User: The target is a PPM-type phosphatase domain-containing protein from a Methanosarcinales archaeon, possibly just one domain of it, and the binder is a 70-residue minibinder.

Target: MKIEVITVPKEGETENGDAYFVSETEERITLAVIDGIGHGRDAHLASQMAVECLEKYCDRDLDYAVRKCHETLGKTRGAVLAIACITDCEIRFSGVGNIAAMGLSAGGIGESRFTSMSGVIGRNLKVVKTFSYPYREGDTIIMHSDGIRGLNITNYDISRDLRELGEAILSDNRVDDDSTILVAR

Starting binder: NKKEEFIKIFKELLKDENLNEMDRAQAKNLIQLIMELLEEELDEEEEEDLDEFMDKVAKIIREMLERRRQ

Predicted structure:
Amino acid sequence: MKIEVITVPKEGETENGDAYFVSETEERITLAVIDGIGHGRDAHLASQMAVECLEKYCDRDLDYAVRKCHETLGKTRGAVLAIACITDCEIRFSGVGNIAAMGLSAGGIGESRFTSMSGVIGRNLKVVKTFSYPYREGDTIIMHSDGIRGLNITNYDISRDLRELGEAILSDNRVDDDSTILVAR
Amino acid sequence: NKKEEFIKIFKELLKDENLNEMDRAQAKNLIQLIMELLEEELDEEEEEDLDEFMDKVAKIIREMLERRRQ
């Protein structure tokens, strides 16, 4: 699976409050986008602690990994995040907050937006759920923080080069915030 | 009520042969979640959170219906 990530801090900031995590084994691929609450140093700290947590627990059930992140970030401003774990025929997804995630079939028919629960990791987390979606070879996965807004994926040729696709989406739809897009195929 | 209406709509969507596999998985996931939440005793804040979630679900249903017609 090819994976491209484009991430930029809010205009005028040197530290990015967004982060991402990628882990690939022969049997599974784990993709995550994290948005630390706020901007600047404190948001960056929160998102980096979430990355460190996922490095340690990404091999566990997603519910468990998300709850461990919640414990870990308890003294930070908190973060929102989404995690997708891809195996042969399945995407397992757990999201907390407003990280957008979608699967797009290689045939170009329709999109499915993955469902996230409300909450903030490290601050307020009541319900953690992991959902299952079908995965087929050649499907495209897109995940992005709320620094990208108003994305209409039907305006894009999802078969194009992944880096070019991610750059186009970011350029067209970025608002003044920490902004991250992850595209995988 | 609003919750029961959503479950009825999603169950009807799951029977629709024009619903693609990604939307079918989404509909199954959302129905299961809503059924689980309906069985819980919720306080006022949790009821408001569920109402907000149901508004998101309404948007998801609208998008599925649009794709189904194409």

What is the site like?

Advisor: It is a patch of strands and loops, including the target's Ser112 to Met117 and Lys129 to Arg136. The binder meets it mainly with helix 2, while Phe53 reaches in from helix 3. Nothing here is measured: all structures and outcomes come from a structure prediction model. Each variant is compared with the baseline, the best design so far.

User: Does swapping the binder's Met64 to Glu improve predicted binding?

Advisor: No, it is predicted to bind worse. Met64, in helix 3, has no steady contact with the target, yet the variant cannot be placed with confidence. A charge replacing a hydrophobic side chain may disturb the binder's own packing.

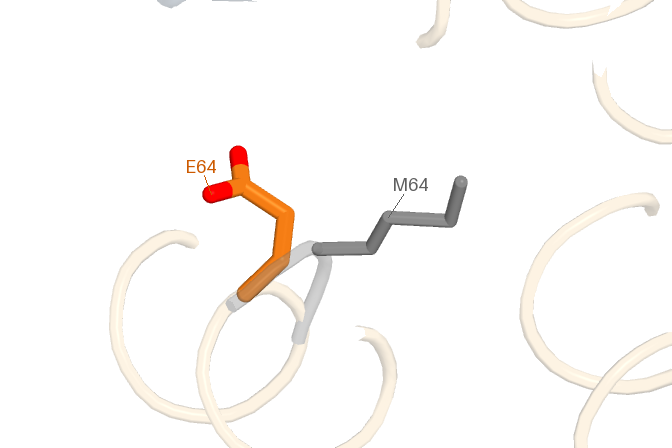
Met64 to Glu is laid onto the baseline pose with no target residue near enough to draw; close-ups show old side chains in gray, new ones in orange and target residues in blue. Throughout, dashed lines are the polar contacts of just the one model drawn; the discussion ignores those that don't recur across predictions.

User: Is the Glu63 to Thr variant expected to bind less well than the baseline?

Advisor: No, about as well. Neither side chain at this helix 3 position engages the target steadily, so the interface seems indifferent to the lost charge. The baseline stays.

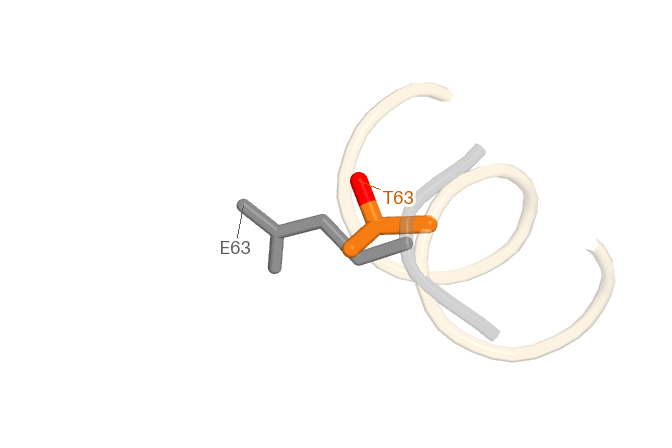
Glu63 to Thr is shown with the old binder laid onto the new pose and no target residue within drawing range.

User: Is predicted binding diminished with Glu36 to Ala plus Lys56 to Tyr?

Advisor: Yes, diminished. Glu36 in helix 2 forms a salt bridge with the target's Lys129, which alanine cannot do, while Lys56 in helix 3 has no steady partner on the target. No reliable pose emerges. The lost bridge is a plausible cause, but the two swaps cannot be separated.

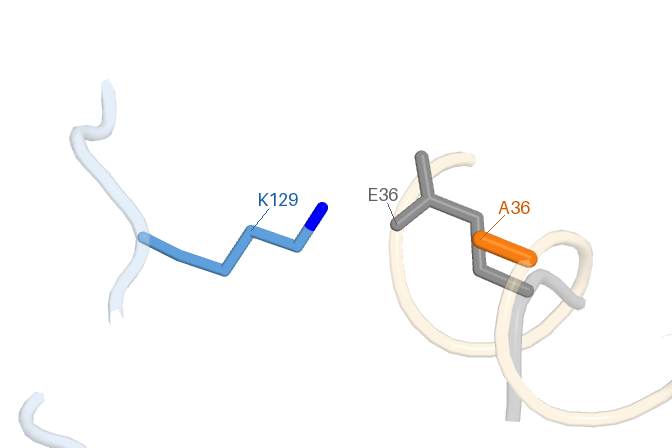
Glu36 to Ala is shown with the target's Lys129.

User: Do Asp23 to Ile and Glu36 to Gln together weaken or strengthen the modelled association?

Advisor: They weaken it greatly, leaving the pose uncertain. Asp23 in helix 2 only brushes the target's Glu111 and Ser112, and isoleucine puts a greasy group beside those polar residues. Glutamine keeps the reach of Glu36 but lacks the charge that pairs with the target's Lys129. Either could contribute.

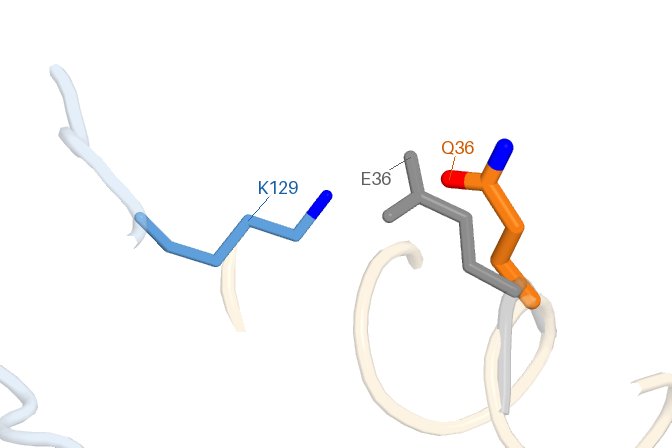
Glu36 to Gln is laid onto the baseline pose beside the target's Lys129.

User: Do Glu21 to Arg and Phe53 to Trp make for better predicted binding?

Advisor: No, it is predicted to be far worse. Glu21 in helix 2 rests on the target's Pro134 and forms a salt bridge with its Arg136, and Phe53 lies against its Thr115. The variant has no dependable pose. Arginine might repel Arg136, and tryptophan might be too bulky.

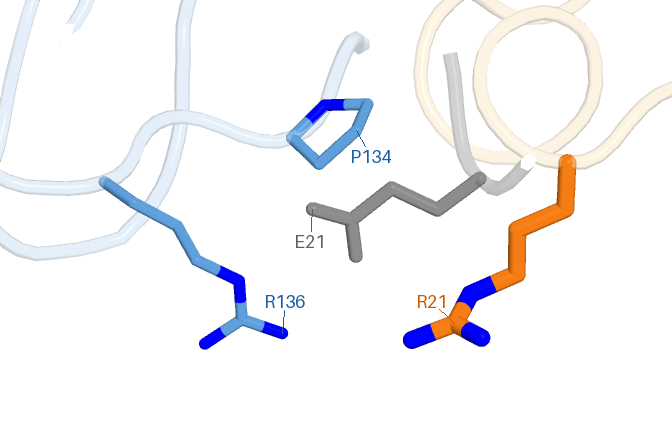
Glu21 to Arg is laid onto the baseline pose near the target's Pro134 and Arg136.

User: Is the variant with Glu21 to Gln and Arg67 to Thr expected to bind less well?

Advisor: Yes, much less well, with no trustworthy pose. Arg67 in helix 3 merely grazes the target's Glu111, and glutamine at 21 cannot form the salt bridge to its Arg136. Both variants lacking Glu21 suffer, which suggests its charge matters, although each carries a second swap.

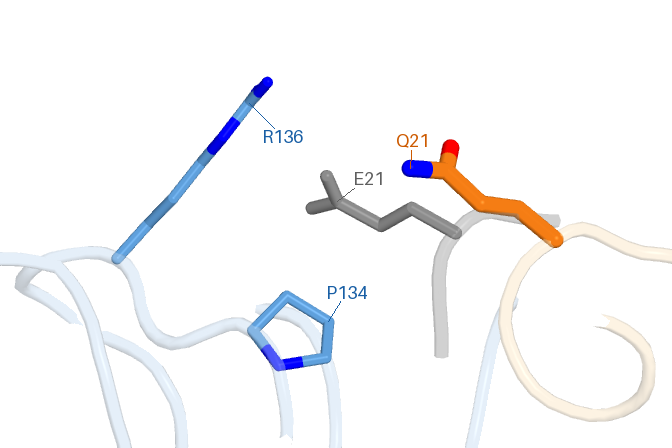
Glu21 to Gln is shown with the target's Pro134 and Arg136.

User: Is modelled binding diminished in the Glu36 to Asp variant?

Advisor: No, it is essentially undiminished. The shorter acid still forms the salt bridge with the target's Lys129 and also packs against it. Elsewhere, the binder's Met22 loses its backbone hydrogen bond to the target's Ser112, and Gln26 stops packing on the target's Tyr133. Charge seems to matter more than length at 36. The baseline keeps Glu.

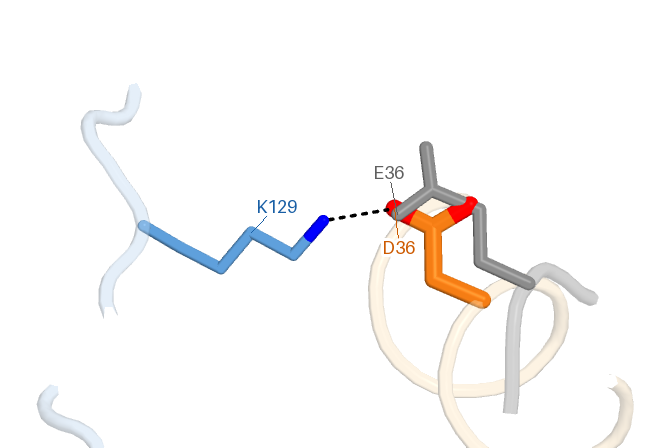
Glu36 to Asp is shown with the target's Lys129.

User: Do Met22 to Phe and Leu50 to Tyr weaken or strengthen the predicted association?

Advisor: They strengthen it, and both enter the baseline. Met22 in helix 2 sits against the target's Gly103, Ser112 and Pro134. Phenylalanine keeps that packing and extends it to Leu104, Ser105 and Glu111, though the backbone hydrogen bond to Ser112 goes. In helix 3, Tyr50 reaches the target's Val127, where leucine has no steady contact.

The binder's Glu45 and Asp49 also engage the target's Lys126, and Phe53 meets its Met117, while Ala25 leaves its Pro134 and Leu30 its Thr115. Broader coverage by the rings probably helps, but neither swap can be credited alone.

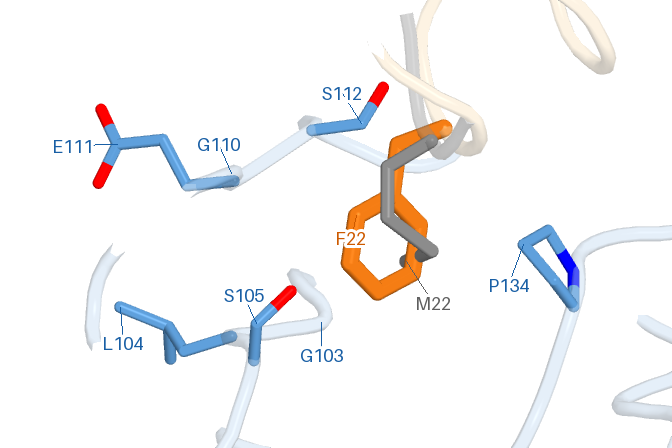
Met22 to Phe is shown among the target's Gly103, Leu104, Ser105, Gly110, Glu111, Ser112 and Pro134.

User: Does Gln26 to Asn improve predicted binding?

Advisor: Yes, predicted binding goes up, and Asn26 joins the baseline. Gln26 in helix 2 hydrogen bonds to the target's Thr115, Tyr133 and Arg113 backbone, and packs on Tyr133. Asparagine keeps all this and adds a hydrogen bond to Ser112. The shorter amide apparently fits this polar cluster better, even though the binder's Phe22 loses touch with the target's Glu111, and Leu33 with its Phe131.

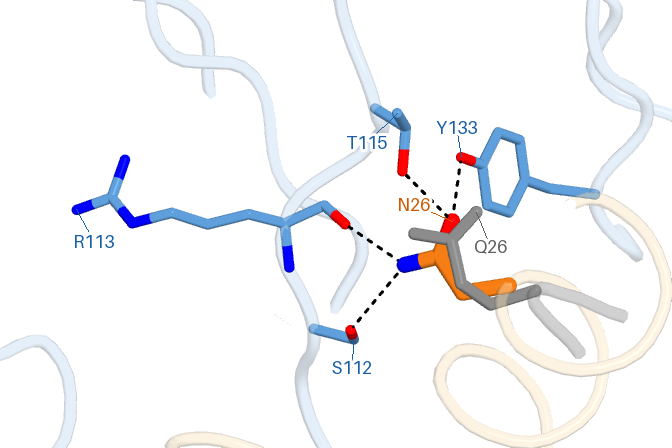
Gln26 to Asn is shown with the target's Ser112, Arg113, Thr115 and Tyr133.

User: Is the variant with Lys15 to Glu and Met64 to Glu expected to bind less well than the baseline?

Advisor: Yes, far less well, and its placement is uncertain. Neither Lys15 in helix 1 nor Met64 holds a steady target contact, so the contacts offer no explanation. Glu64 is unfavorable alone in the starting design, and the share due to Glu15 is unknown.

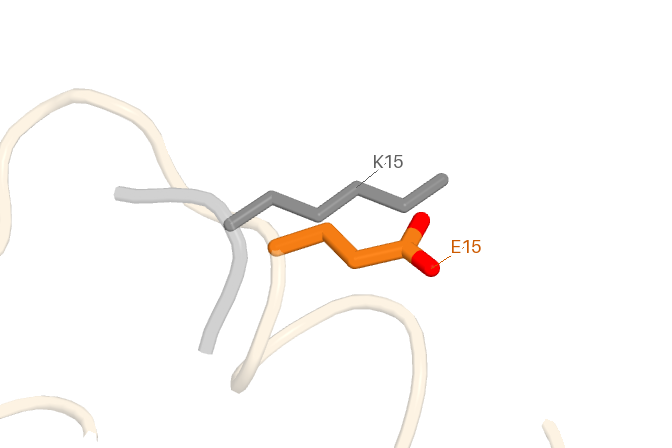
Lys15 to Glu is laid onto the baseline pose, with no target residue close enough to draw.

User: Is predicted binding diminished with Leu33 to Phe and Ile60 to Thr?

Advisor: No, it is enhanced, and both swaps are carried forward. In this baseline, Leu33 in helix 2 packs only on the target's Lys129, whereas phenylalanine also covers Met117 and Phe131, nonpolar partners that suit a ring. Ile60 in helix 3 skims the target's Thr115, and threonine has no steady contact.

The backbone of the binder's Phe53 gains a hydrogen bond to the target's Ser118, and Lys56 bonds to the backbone of its Gly97 and Met117, while Glu45 lets go of its Lys126. The ring is a tempting explanation, but Thr60 may help too.

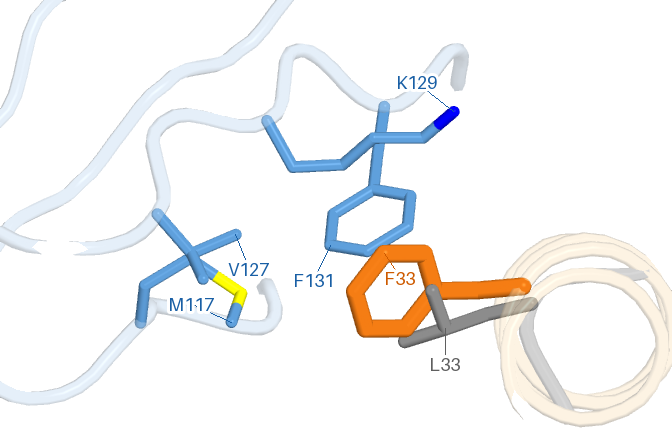
Leu33 to Phe is shown with the target's Met117, Val127, Lys129 and Phe131.

User: Do Asn29 to Gly and Met64 to Glu weaken or strengthen the modelled association?

Advisor: They weaken it sharply, and no convincing pose remains. Asn29 in helix 2 lies on the target's Phe131 and hydrogen bonds to its Ser132 backbone. Glycine has no side chain for either job and tends to loosen helices, but Glu64 clouds the attribution.

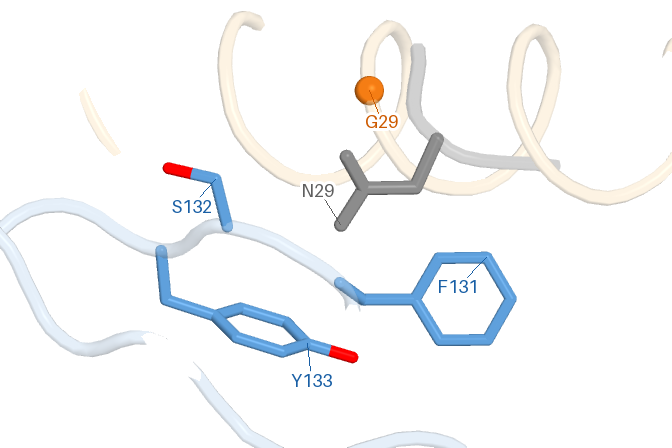
Asn29 to Gly is laid onto the baseline pose near the target's Phe131, Ser132 and Tyr133.

User: Do Ala25 to Ser and Phe53 to His give better predicted binding?

Advisor: No, the prediction is far worse, and the pose shifts. Ala25 in helix 2 packs on the target's Tyr133, whereas serine bonds to the Ser132 backbone and touches Pro134. His53 bonds to the target's Ser116 backbone, giving up phenylalanine's packing on Thr115 and Met117 and the bond to Ser118. The binder's Phe22 slides from the target's Gly103 and Leu104 toward Gly110 and Glu111. The new hydrogen bonds seemingly cannot repay the lost nonpolar packing.

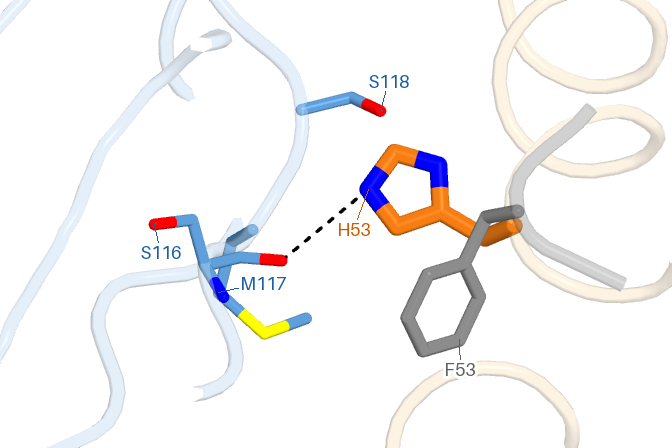
Phe53 to His is shown with the old binder laid onto the new pose, near the target's Ser116, Met117 and Ser118.

User: Is the Leu65 to Val variant expected to bind less well?

Advisor: No, about as well, so the baseline stands. Neither residue at this helix 3 position contacts the target steadily. The backbone bond from the binder's Phe53 to the target's Ser118 disappears at no evident cost.

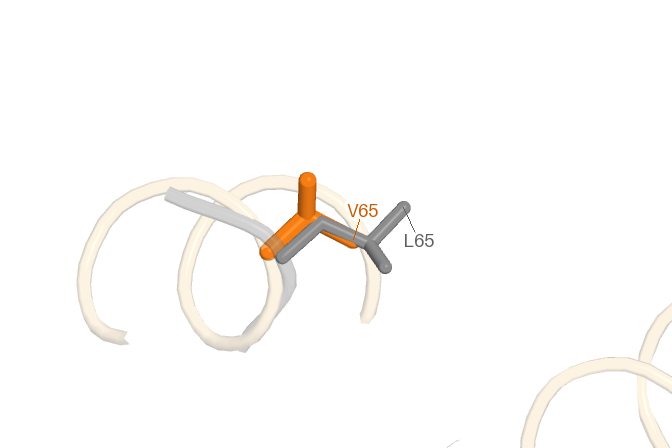
Leu65 to Val is shown with no target residue near enough to draw.

User: Is modelled binding diminished in the Arg24 to Val variant?

Advisor: Yes, severely, with no reliable pose. Arg24 has no steady target contact, so the interface does not explain this. Valine is a poor helix former and might unsettle helix 2.

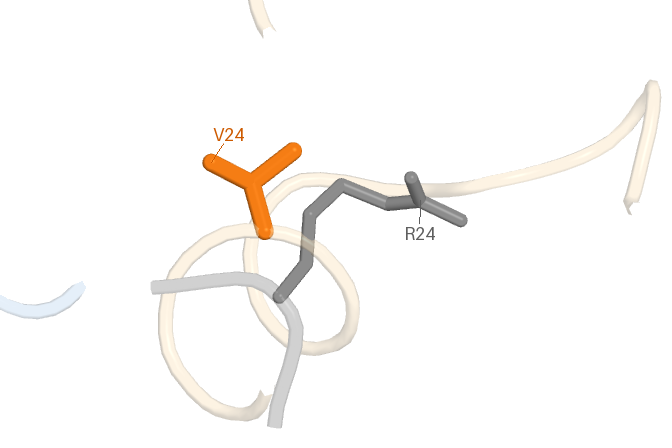
Arg24 to Val is shown with no target residue within drawing range.

User: On the current baseline, does Met64 to Glu alone weaken or strengthen the predicted association?

Advisor: It weakens it. Methionine has no steady target contact, but glutamate brings a like charge near the target's Glu111. The binder's Arg68 gains a bond to that residue's backbone and Glu45 pairs with the target's Lys126, while the hydrogen bonds from Phe53 and Lys56 vanish. Repulsion, disturbed packing within the binder, or both could explain why every Glu64 variant fares poorly.

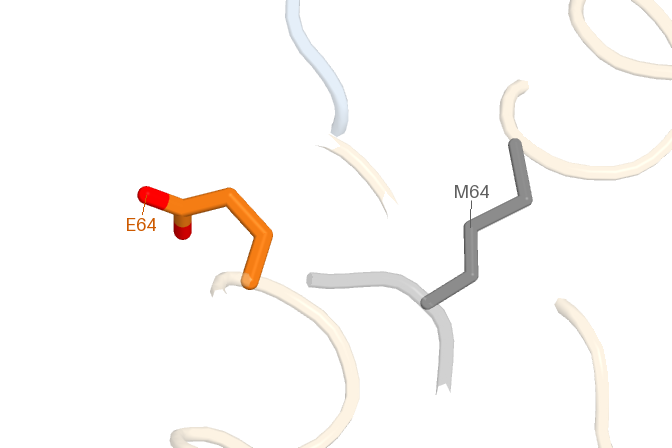
Met64 to Glu is shown with the old binder laid onto the new pose and no target residue close enough to draw.

User: Which design comes out best, and what does this target want?

Advisor: The best carries Met22 to Phe, Gln26 to Asn, Leu33 to Phe, Leu50 to Tyr and Ile60 to Thr. It is predicted to bind far better than the start, with a confidently modelled interface.

Final binder: NKKEEFIKIFKELLKDENLNEFDRANAKNLIQFIMELLEEELDEEEEEDYDEFMDKVAKTIREMLERRRQ

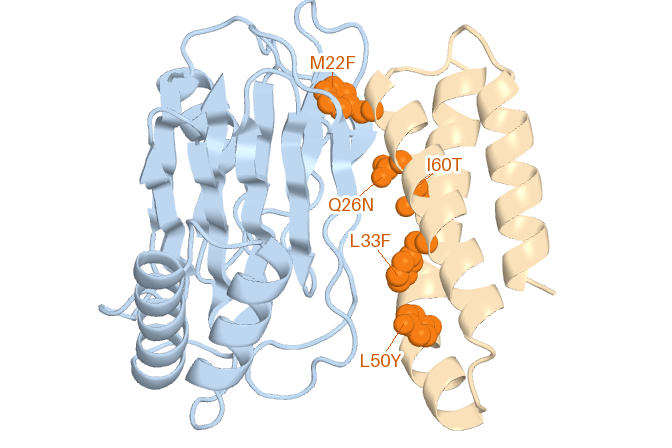
The final complex shows the target in pale blue and the binder in pale orange, with side chains that differ from the start as orange spheres.

The predictions favor aromatic rings at binder position 22, over the target's Gly103, Leu104 and Pro134; at 33, against its Met117 and Phe131; at 50, on its Val127; and at 53, on its Thr115 and Met117. The evidence for each comes from paired swaps. The clearest single gain is the short amide of Asn26, among the target's Ser112, Arg113, Thr115 and Tyr133.

They also favor keeping acids at binder positions 21, 36 and 49, facing the target's Arg136, Lys129 and Lys126, with Glu or Asp serving at 36. Ala25 and Asn29 hold helix 2 against the target's strand, and Lys56 reaches its backbone.

They argue against Glu at 64 and Val at 24, although the original residues make no steady target contact. Less certainly, they discourage removing the acids at 21 and 36, putting Gly at 29, or trading the nonpolar packing at 25 and 53 for polar side chains.